# Nanobody variants against a bacterial DUF4276 family protein

The target was a bacterial DUF4276 family protein: MKEIRYTLLSDGSSDKALLPILTWLLRLHGVECAIQSQWADFRRLPQQPQDHSKRIELSLNLYPCDLLFIHRDAEKEPREKRVSEIKKAVEGIRESVSVPFICVVPVRMTEAWLLFDEAAIRRAAENPRGKQPLNLPNLSKCEELPDPKQYLCQLLRQASGLTGRRLKKFRAREREKIQRIAELIDDFSALQSLSAFQLLEADIKQMLKRQSW

The starting nanobody, numbered sequentially rather than by an antibody scheme, was: EVQLVESGGGVVQPGGSLRLSCAASGFTFRKRLMSWVRQAPGKGPEWVSSILRSGGFTLYADSVKGRFTISRDNSKNTLYLQMNSLRPEDTALYYCARDLTYKQIISGRVELPHSSQGTLVTVSS

Modelled complex:
């Protein structure tokens, strides 16, 4: 295979932070060819579907791929419930889906997987040599945080060292900075101890074996 | 061989209506996103409307929204465009196309389909 193209369909644009993680996992498990990642962006379409089956169908039409990752944040629900919802949405598509798909369901939300790398957080906050202490959670506790996104935003604000008007300007661009954290991390192996990440990794390994990629 | 054959064009006065058809063969029509594209005299081709393979979701360029309705009949391998409240600026050669990308839809700039001649719509008083 000369290249693998994958598409990520996610709950929101902030979940584009999953792209570096998914590419890293594919590389880790033996994909040596070129990998082309795509995020299924519907934001600029003149009309957007709300129904999950229609969103999946639109993704397959507009972002053709060899592999589809379908993301849902677990939030307060068990991961298994979100996985079941995704599978039901795929089954609800009138024309059967021939592209393999993998469910991506972080505990609570995607940002739980971005809390571990202090250097990446400081660099994303544009203050890589800053001395402000950061209270990063223990890795084992990241899946227990009730609001990982808010926690990460607070870490970014602390790492920035900014106050007043400059901080207000910084806060307006926090979504960009969260995305930047994922781009700056080059090793996600710390996440291999987290339960939802382990399940994603296992699904990827099984799919790669089944497809002989 | 992929073939797309458009029909239903004609001359109408402003405010009039036309229904275009596109007969498809040579591919699995029910599995493809289908679109209408038009090319006005002296202009490049522009995207008009698209419809998912299921028919359950449709997209329209702002210039035609509310006036045009795209539909499909997968049992007949046929794509339709109902055009109401026609304006002189709708005058164009209309083509159907398969498999447009996100970039083509959001930019509105498309390439003409290789396998069709289009159907001419002229809106004039």
């Amino acid at each position: 295979m000369k290249e693998i193209r994958y598409t990520l369909l996610s709950d929101g644009s902030s979940d584009k932070a999953l792209l570096p993680i998914l590419t890293w996992l594919l590389r880790l498990h033996g994909v040596e060819c070129a990998i082309q990642s795509q995020w299924a962006d519907f934001r600029r379409l003149p009309q957007q579907p709300q129904d999950h089956s229609k969103r999946i169908e639109l993704s397959l039409n507009l972002y053709p791929c060899d592999l589809l990752f379908i993301h849902r944040d677990a939030e307060k629900e068990p991961r298994e419930k979100r996985v079941s919802e995704i599978k039901k949405a795929v089954e609800g598509i009138r024309e059967s889906v021939s592209v393999p798909f993998i469910c991506v369901v972080p505990v609570r939300m995607t940002e739980a997987w971005l809390l571990f790398d202090e250097a990446a957080i400081r660099r994303a906050a544009e203050n890589p040599r800053g001395k402000q202490p950061l209270n990063l959670p223990n890795l084992s506790k990241c899946e227990e945080l009730p609001d990982p996104k808010q926690y990460l935003c607070q870490l970014l604000r602390q790492a920035s060292g900014l106050t007043g008007r400059r901080l207000k300007k910084f806060r307006a661009r926090e979504r960009e900075k969260i995305q930047r954290i994922a781009e700056l991390i080059d090793d996600f192996s710390a996440l291999q101890s987290l339960s939802a990440f382990q399940l994603l990794e296992a699904d990827i390994k099984q799919m790669l074996k089944r497809q002989s990629w | 061989e992929v073939q797309l054959v458009e029909s239903g064009g004609g001359v109408v006065q402003p405010g009039g209506s036309l229904r275009l058809s596109c007969a498809a063969s040579g591919f699995t029509f029910r599995k493809r996103l289908m679109s209408w594209v038009r090319q006005a005299p002296g202009k490049g081709p522009e995207w008009v409307s698209s419809i998912l393979r299921s028919g359950g979701f449709t997209l329209y360029a702002d210039s035609v929204k509310g006036r045009f309705t795209i539909s499909r009949d997968n049992s007949k391998n046929t794509l339709y465009l109902q055009m109401n409240s026609l304006r002189p600026e709708d005058t164009a050669l209309y083509y159907c196309a398969r498999d447009l990308t996100y970039k083509q839809i959001i930019s509105g700039r498309v390439e003409l389909p290789h396998s069709s001649q289009g159907t001419l719509v002229t809106v004039s008083s």

All structures and binding outcomes described here were predicted by computation, and none was measured in an experiment.

## CDR2 and the target helix

The first candidate, L52H, was expected to be a much weaker binder than the start. In the nanobody's CDR2, L52 had rested against E57, L58 and N61 on a target helix. With histidine, no reliable complex was predicted, perhaps because its rigid polar ring fitted that spot poorly.

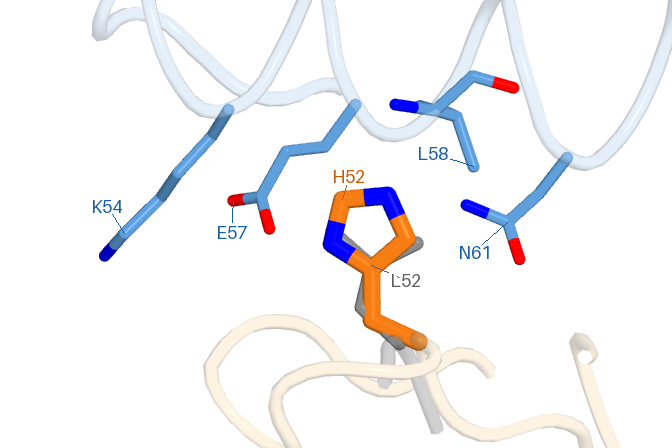
L52H beside target K54, E57, L58 and N61, with the old side chain gray, the new one orange and target residues blue. In every panel, a dashed line is a polar contact in that particular model; only those that persist from model to model count as bonds in the text.

For L52K, the predicted effect was strongly negative. Lysine might have paired with target E57, but no convincing binding mode emerged. A long, charged side chain may have been hard to accommodate beside target L58.

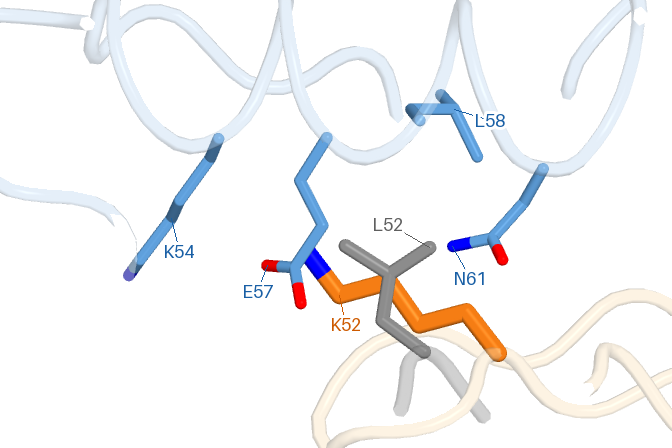
L52K with target K54, E57, L58 and N61.

Combining F57L with Y102Q gave a far poorer predicted binder. Nanobody F57 had lain along target loop residues Q47, Q48 and P49, while Y102 in CDR3 touched target D41, F42, L45, L62 and Y63 and hydrogen-bonded to the R44 backbone. Without both rings the nanobody could not be placed reliably, and neither mutation could be blamed alone.

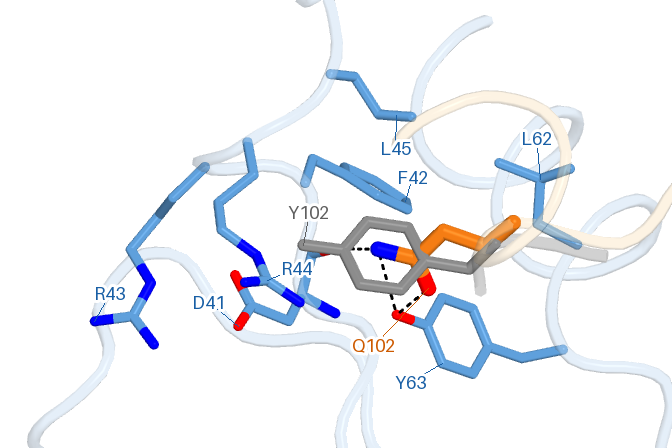
Y102Q among target D41 to L45, L62 and Y63.

## CDR1, CDR2 and the region around target N61 and E95

The candidate carrying L33I and G56A was expected to be a stronger binder and became the current lead. In CDR1, I33 kept leucine's contact with target N61 but lost L62. A56 leaned on target R94, whereas glycine had only grazed target K54. The salt bridge to target E95 passed from nanobody R30 to R53, and target E57 lost its packing with R53 and its backbone hydrogen bond with nanobody S54. Either mutation could have supplied the benefit.

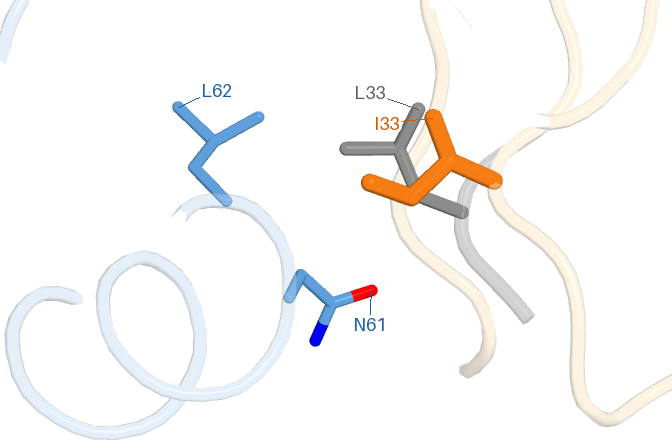
L33I next to target N61 and L62.

Adding R53N had a positive predicted effect, and it was carried forward. Asparagine preserved arginine's packing and hydrogen bonds with target N61. The salt bridge to target E95 returned to nanobody R30, nanobody S54 settled against E95, and Y102 traded a hydrogen bond to the target D41 backbone for contact with F42. The shorter side chain may have satisfied N61 while leaving its neighbors room.

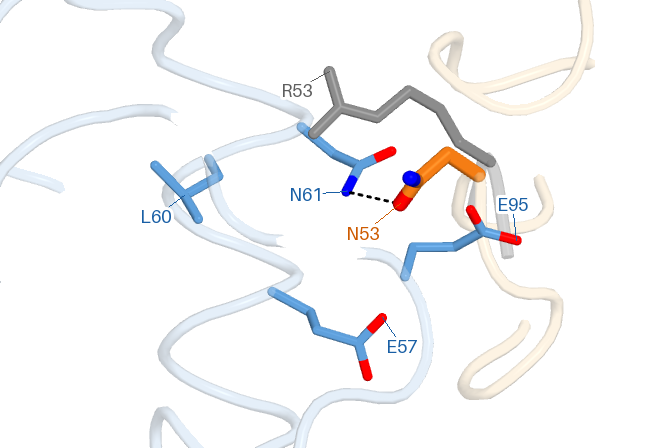
R53N with target E57, L60, N61 and E95.

## Along the target loop from L45 to P49

F57A made a much poorer predicted binder than the current lead. No dependable complex was obtained, plausibly because a methyl group could not replace the broad face that phenylalanine presented to target Q47, Q48 and P49.

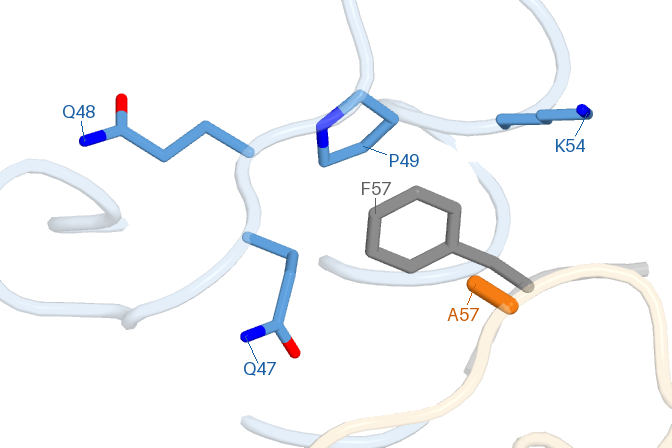
F57A opposite target Q47, Q48, P49 and K54.

With I33Y and F57L together, the predicted effect was sharply negative. I33 had by then been touching both target N61 and L62, and F57 had covered the target loop, but this candidate had no well-defined bound position. Tyrosine may have crowded the helix, leucine may have covered too little of the loop, or both.

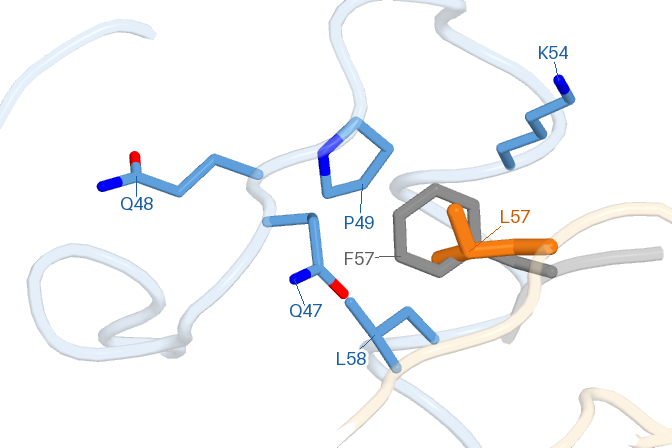
F57L near target Q47, Q48, P49, K54 and L58.

L59K was expected to be a far weaker binder. On the strand leaving CDR2, L59 had nestled against target L45 and Q47. Lysine left the docking uncertain, possibly because it brought a charge to a partly hydrophobic contact.

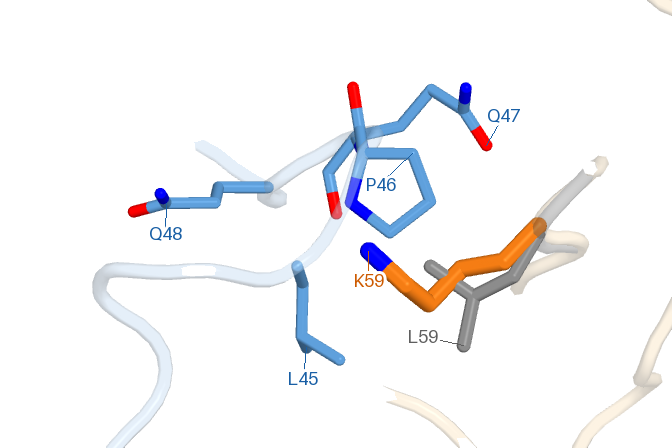
L59K, overlaid on the earlier design's pose, with target L45, P46, Q47 and Q48.

## CDR2 around target E57

L52T produced a better predicted binder, which became the current lead. Threonine retained the contacts with target E57, L58 and N61 and added a hydrogen bond to E57, while nanobody F57 now also reached target L58. Given the histidine and lysine results, the advantage probably came from compact size and a well-placed hydroxyl rather than polarity in general.

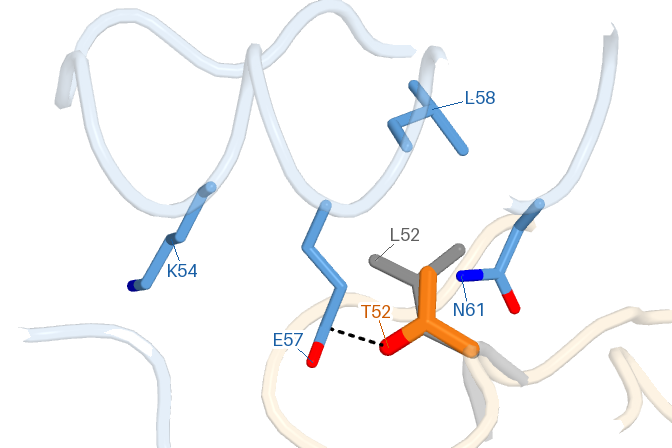
L52T against target K54, E57, L58 and N61.

The pair N53I and S54V had a large negative predicted effect. Both new residues formed backbone hydrogen bonds with target E57, but N53's bonds to target N61 and S54's side-chain bond to E57 disappeared. Nanobody R30 also lost target E95, and I33 lost target L62. Despite some new contacts elsewhere, this turn seemed to need polar groups at one or both positions.

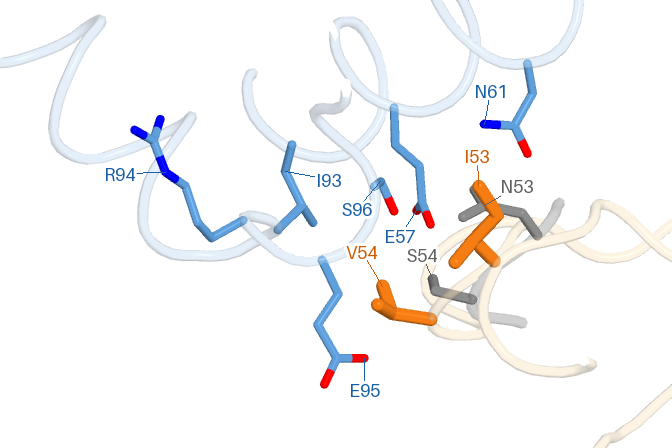
N53I and S54V with target E57, N61 and I93 to S96.

A candidate with T52I and G55L was expected to be a much weaker binder. Isoleucine removed the hydroxyl that bonded to target E57, and leucine added bulk where glycine had only brushed target R94, possibly straining the turn. No trustworthy complex was available to distinguish these explanations.

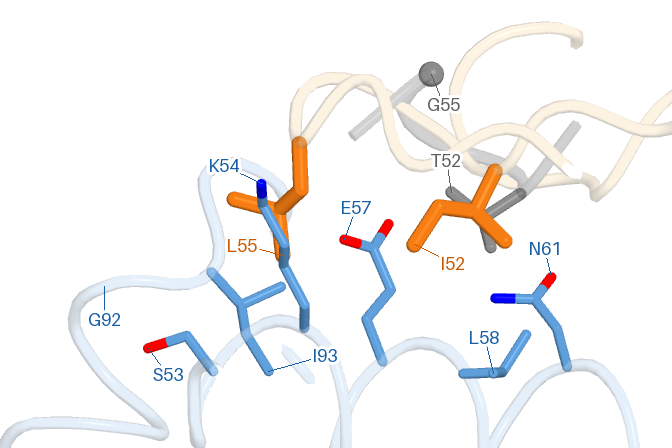
T52I and G55L near target residues including E57, L58, N61, G92 and I93.

## CDR3 and the CDR2 tip against the target loops

Y102R left predicted binding about the same, so the current lead kept tyrosine. Y102 had contacted target D41, F42, L45 and Y63 and bonded to the R44 backbone. Arginine instead formed a salt bridge with D41 and hydrogen bonds to the D41 and R43 backbones, which may have offset the lost ring packing.

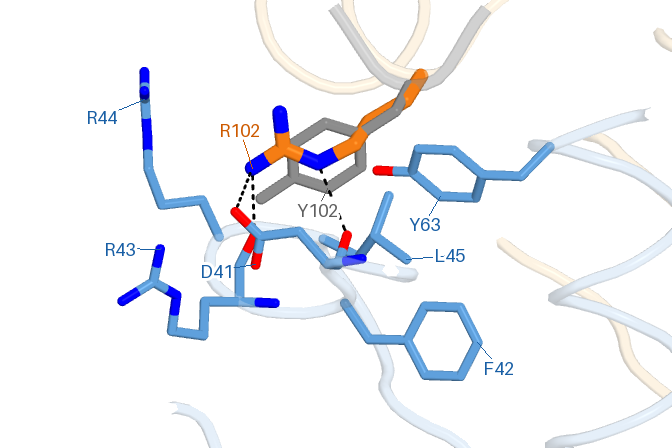
Y102R beside target D41 to L45 and Y63.

Together, G55S and A56Q gave a poorer predicted binder. S55 made only glancing contact with target E57 and R94. Q56 kept alanine's contact with R94, added target I93 and hydrogen-bonded to the G92 and R94 backbones, while nanobody R30 lost its packing against target E95. These contacts did not readily explain the decline.

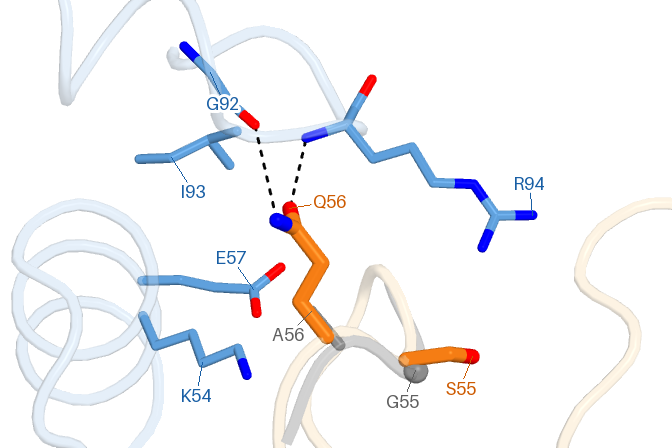
G55S and A56Q with target K54, E57, G92, I93 and R94.

For Y102E, the predicted effect was roughly neutral, and the mutation was not retained. Glutamate touched only target L62 and Y63, giving up tyrosine's contacts around target D41. Tolerance of either charge suggested that position 102 mattered less than its extensive contacts implied.

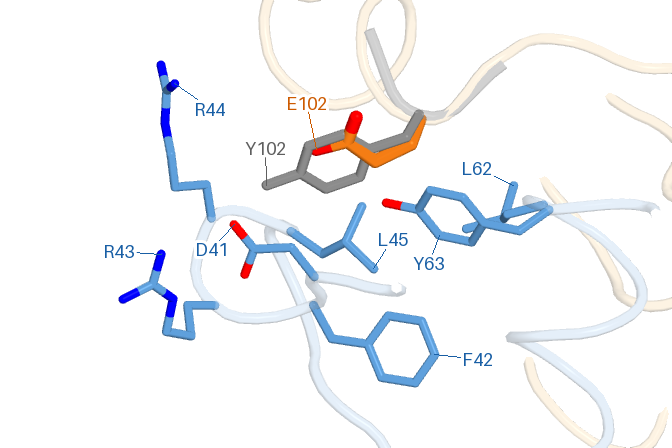
Y102E among target D41 to L45, L62 and Y63.

## Across the target helix and neighboring loops

I33M was expected to bind about as well as the current lead, which stayed unchanged. Methionine met target N61 and L62 just as isoleucine had, consistent with a site that accepted several nonaromatic, hydrophobic shapes.

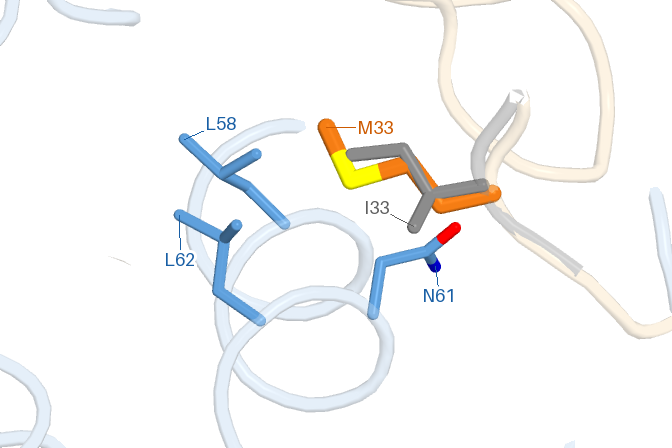
I33M facing target L58, N61 and L62.

L59I made little predicted difference and was not carried forward. Isoleucine stayed against target L45 and exchanged Q47 for P46. Unlike lysine, it preserved the hydrophobic character that this position appeared to need.

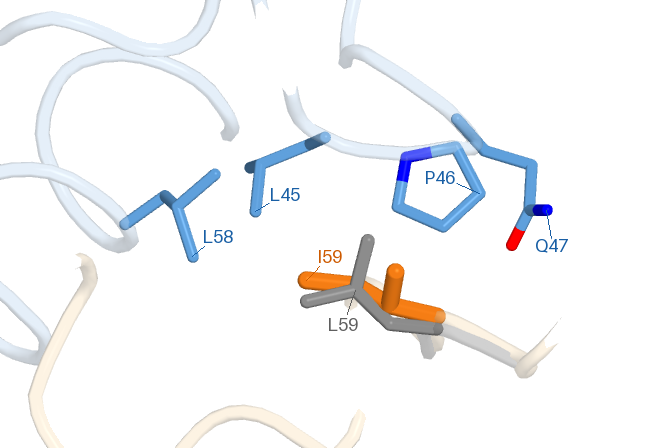
L59I with target L45, P46, Q47 and L58.

Pairing T52Q with F57L yielded a far poorer predicted binder. T52 had bonded to target E57, and F57 had spanned the Q47 to P49 loop and target L58, but their replacements gave no credible complex. Every candidate containing F57L fared badly, although it was never tested alone, and here glutamine's length could also have been responsible.

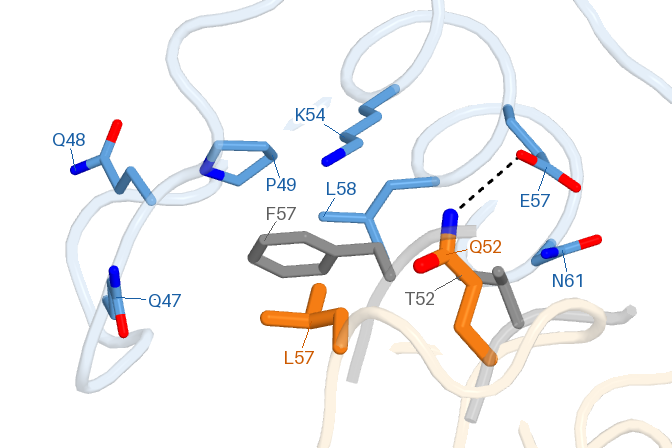
T52Q and F57L with target Q47 to P49, K54, E57, L58 and N61.

The predicted effect of N53D was negative. Aspartate kept asparagine's interactions with target N61 and added a hydrogen bond to target S96, but placed a negative charge near target E57. Nanobody R30 and S54 also lost their packing against target E95. Because the two side chains were so similar in shape, repulsion was the likeliest cause.

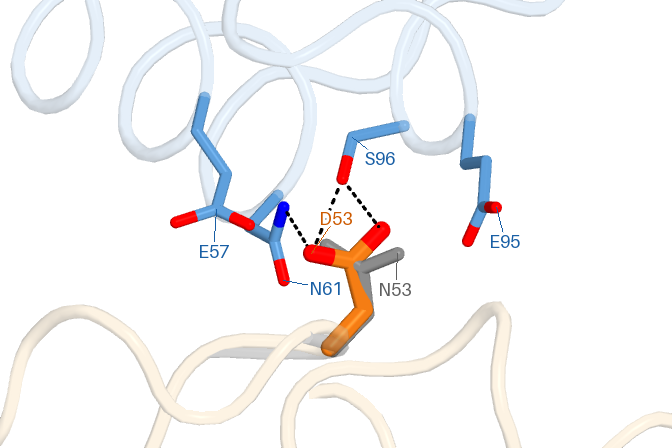
N53D near target E57, N61, E95 and S96.

## The resulting design and the target's preferences

The best design carried L33I, L52T, R53N and G56A and was expected to be a much stronger binder than the start, with a confidently predicted interface.

Its sequence was: EVQLVESGGGVVQPGGSLRLSCAASGFTFRKRIMSWVRQAPGKGPEWVSSITNSGAFTLYADSVKGRFTISRDNSKNTLYLQMNSLRPEDTALYYCARDLTYKQIISGRVELPHSSQGTLVTVSS

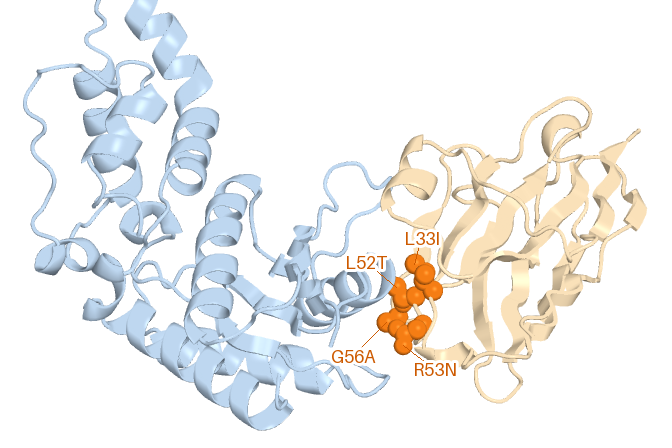
The whole final complex, with the target pale blue, the nanobody pale orange and side chains that differ from the start as orange spheres.

Against the target helix, the predictions favored small, neutral, polar nanobody residues: T52 and S54 hydrogen-bonding to target E57, and N53 to target N61, with nanobody R30 pairing with target E95 nearby. Along the target loop from L45 to P49, they favored phenylalanine at nanobody position 57 and leucine or isoleucine at 59. Isoleucine and methionine served similarly at 33, while 102 accepted tyrosine, arginine or glutamate.

The predictions disfavored histidine or lysine at nanobody position 52, a negative charge at 53, truncation of the ring at 57 and lysine at 59. On the evidence of paired mutations only, they also argued against making 53 and 54 hydrophobic, and favored keeping the CDR2 tip small, with glycine at 55 and alanine at 56.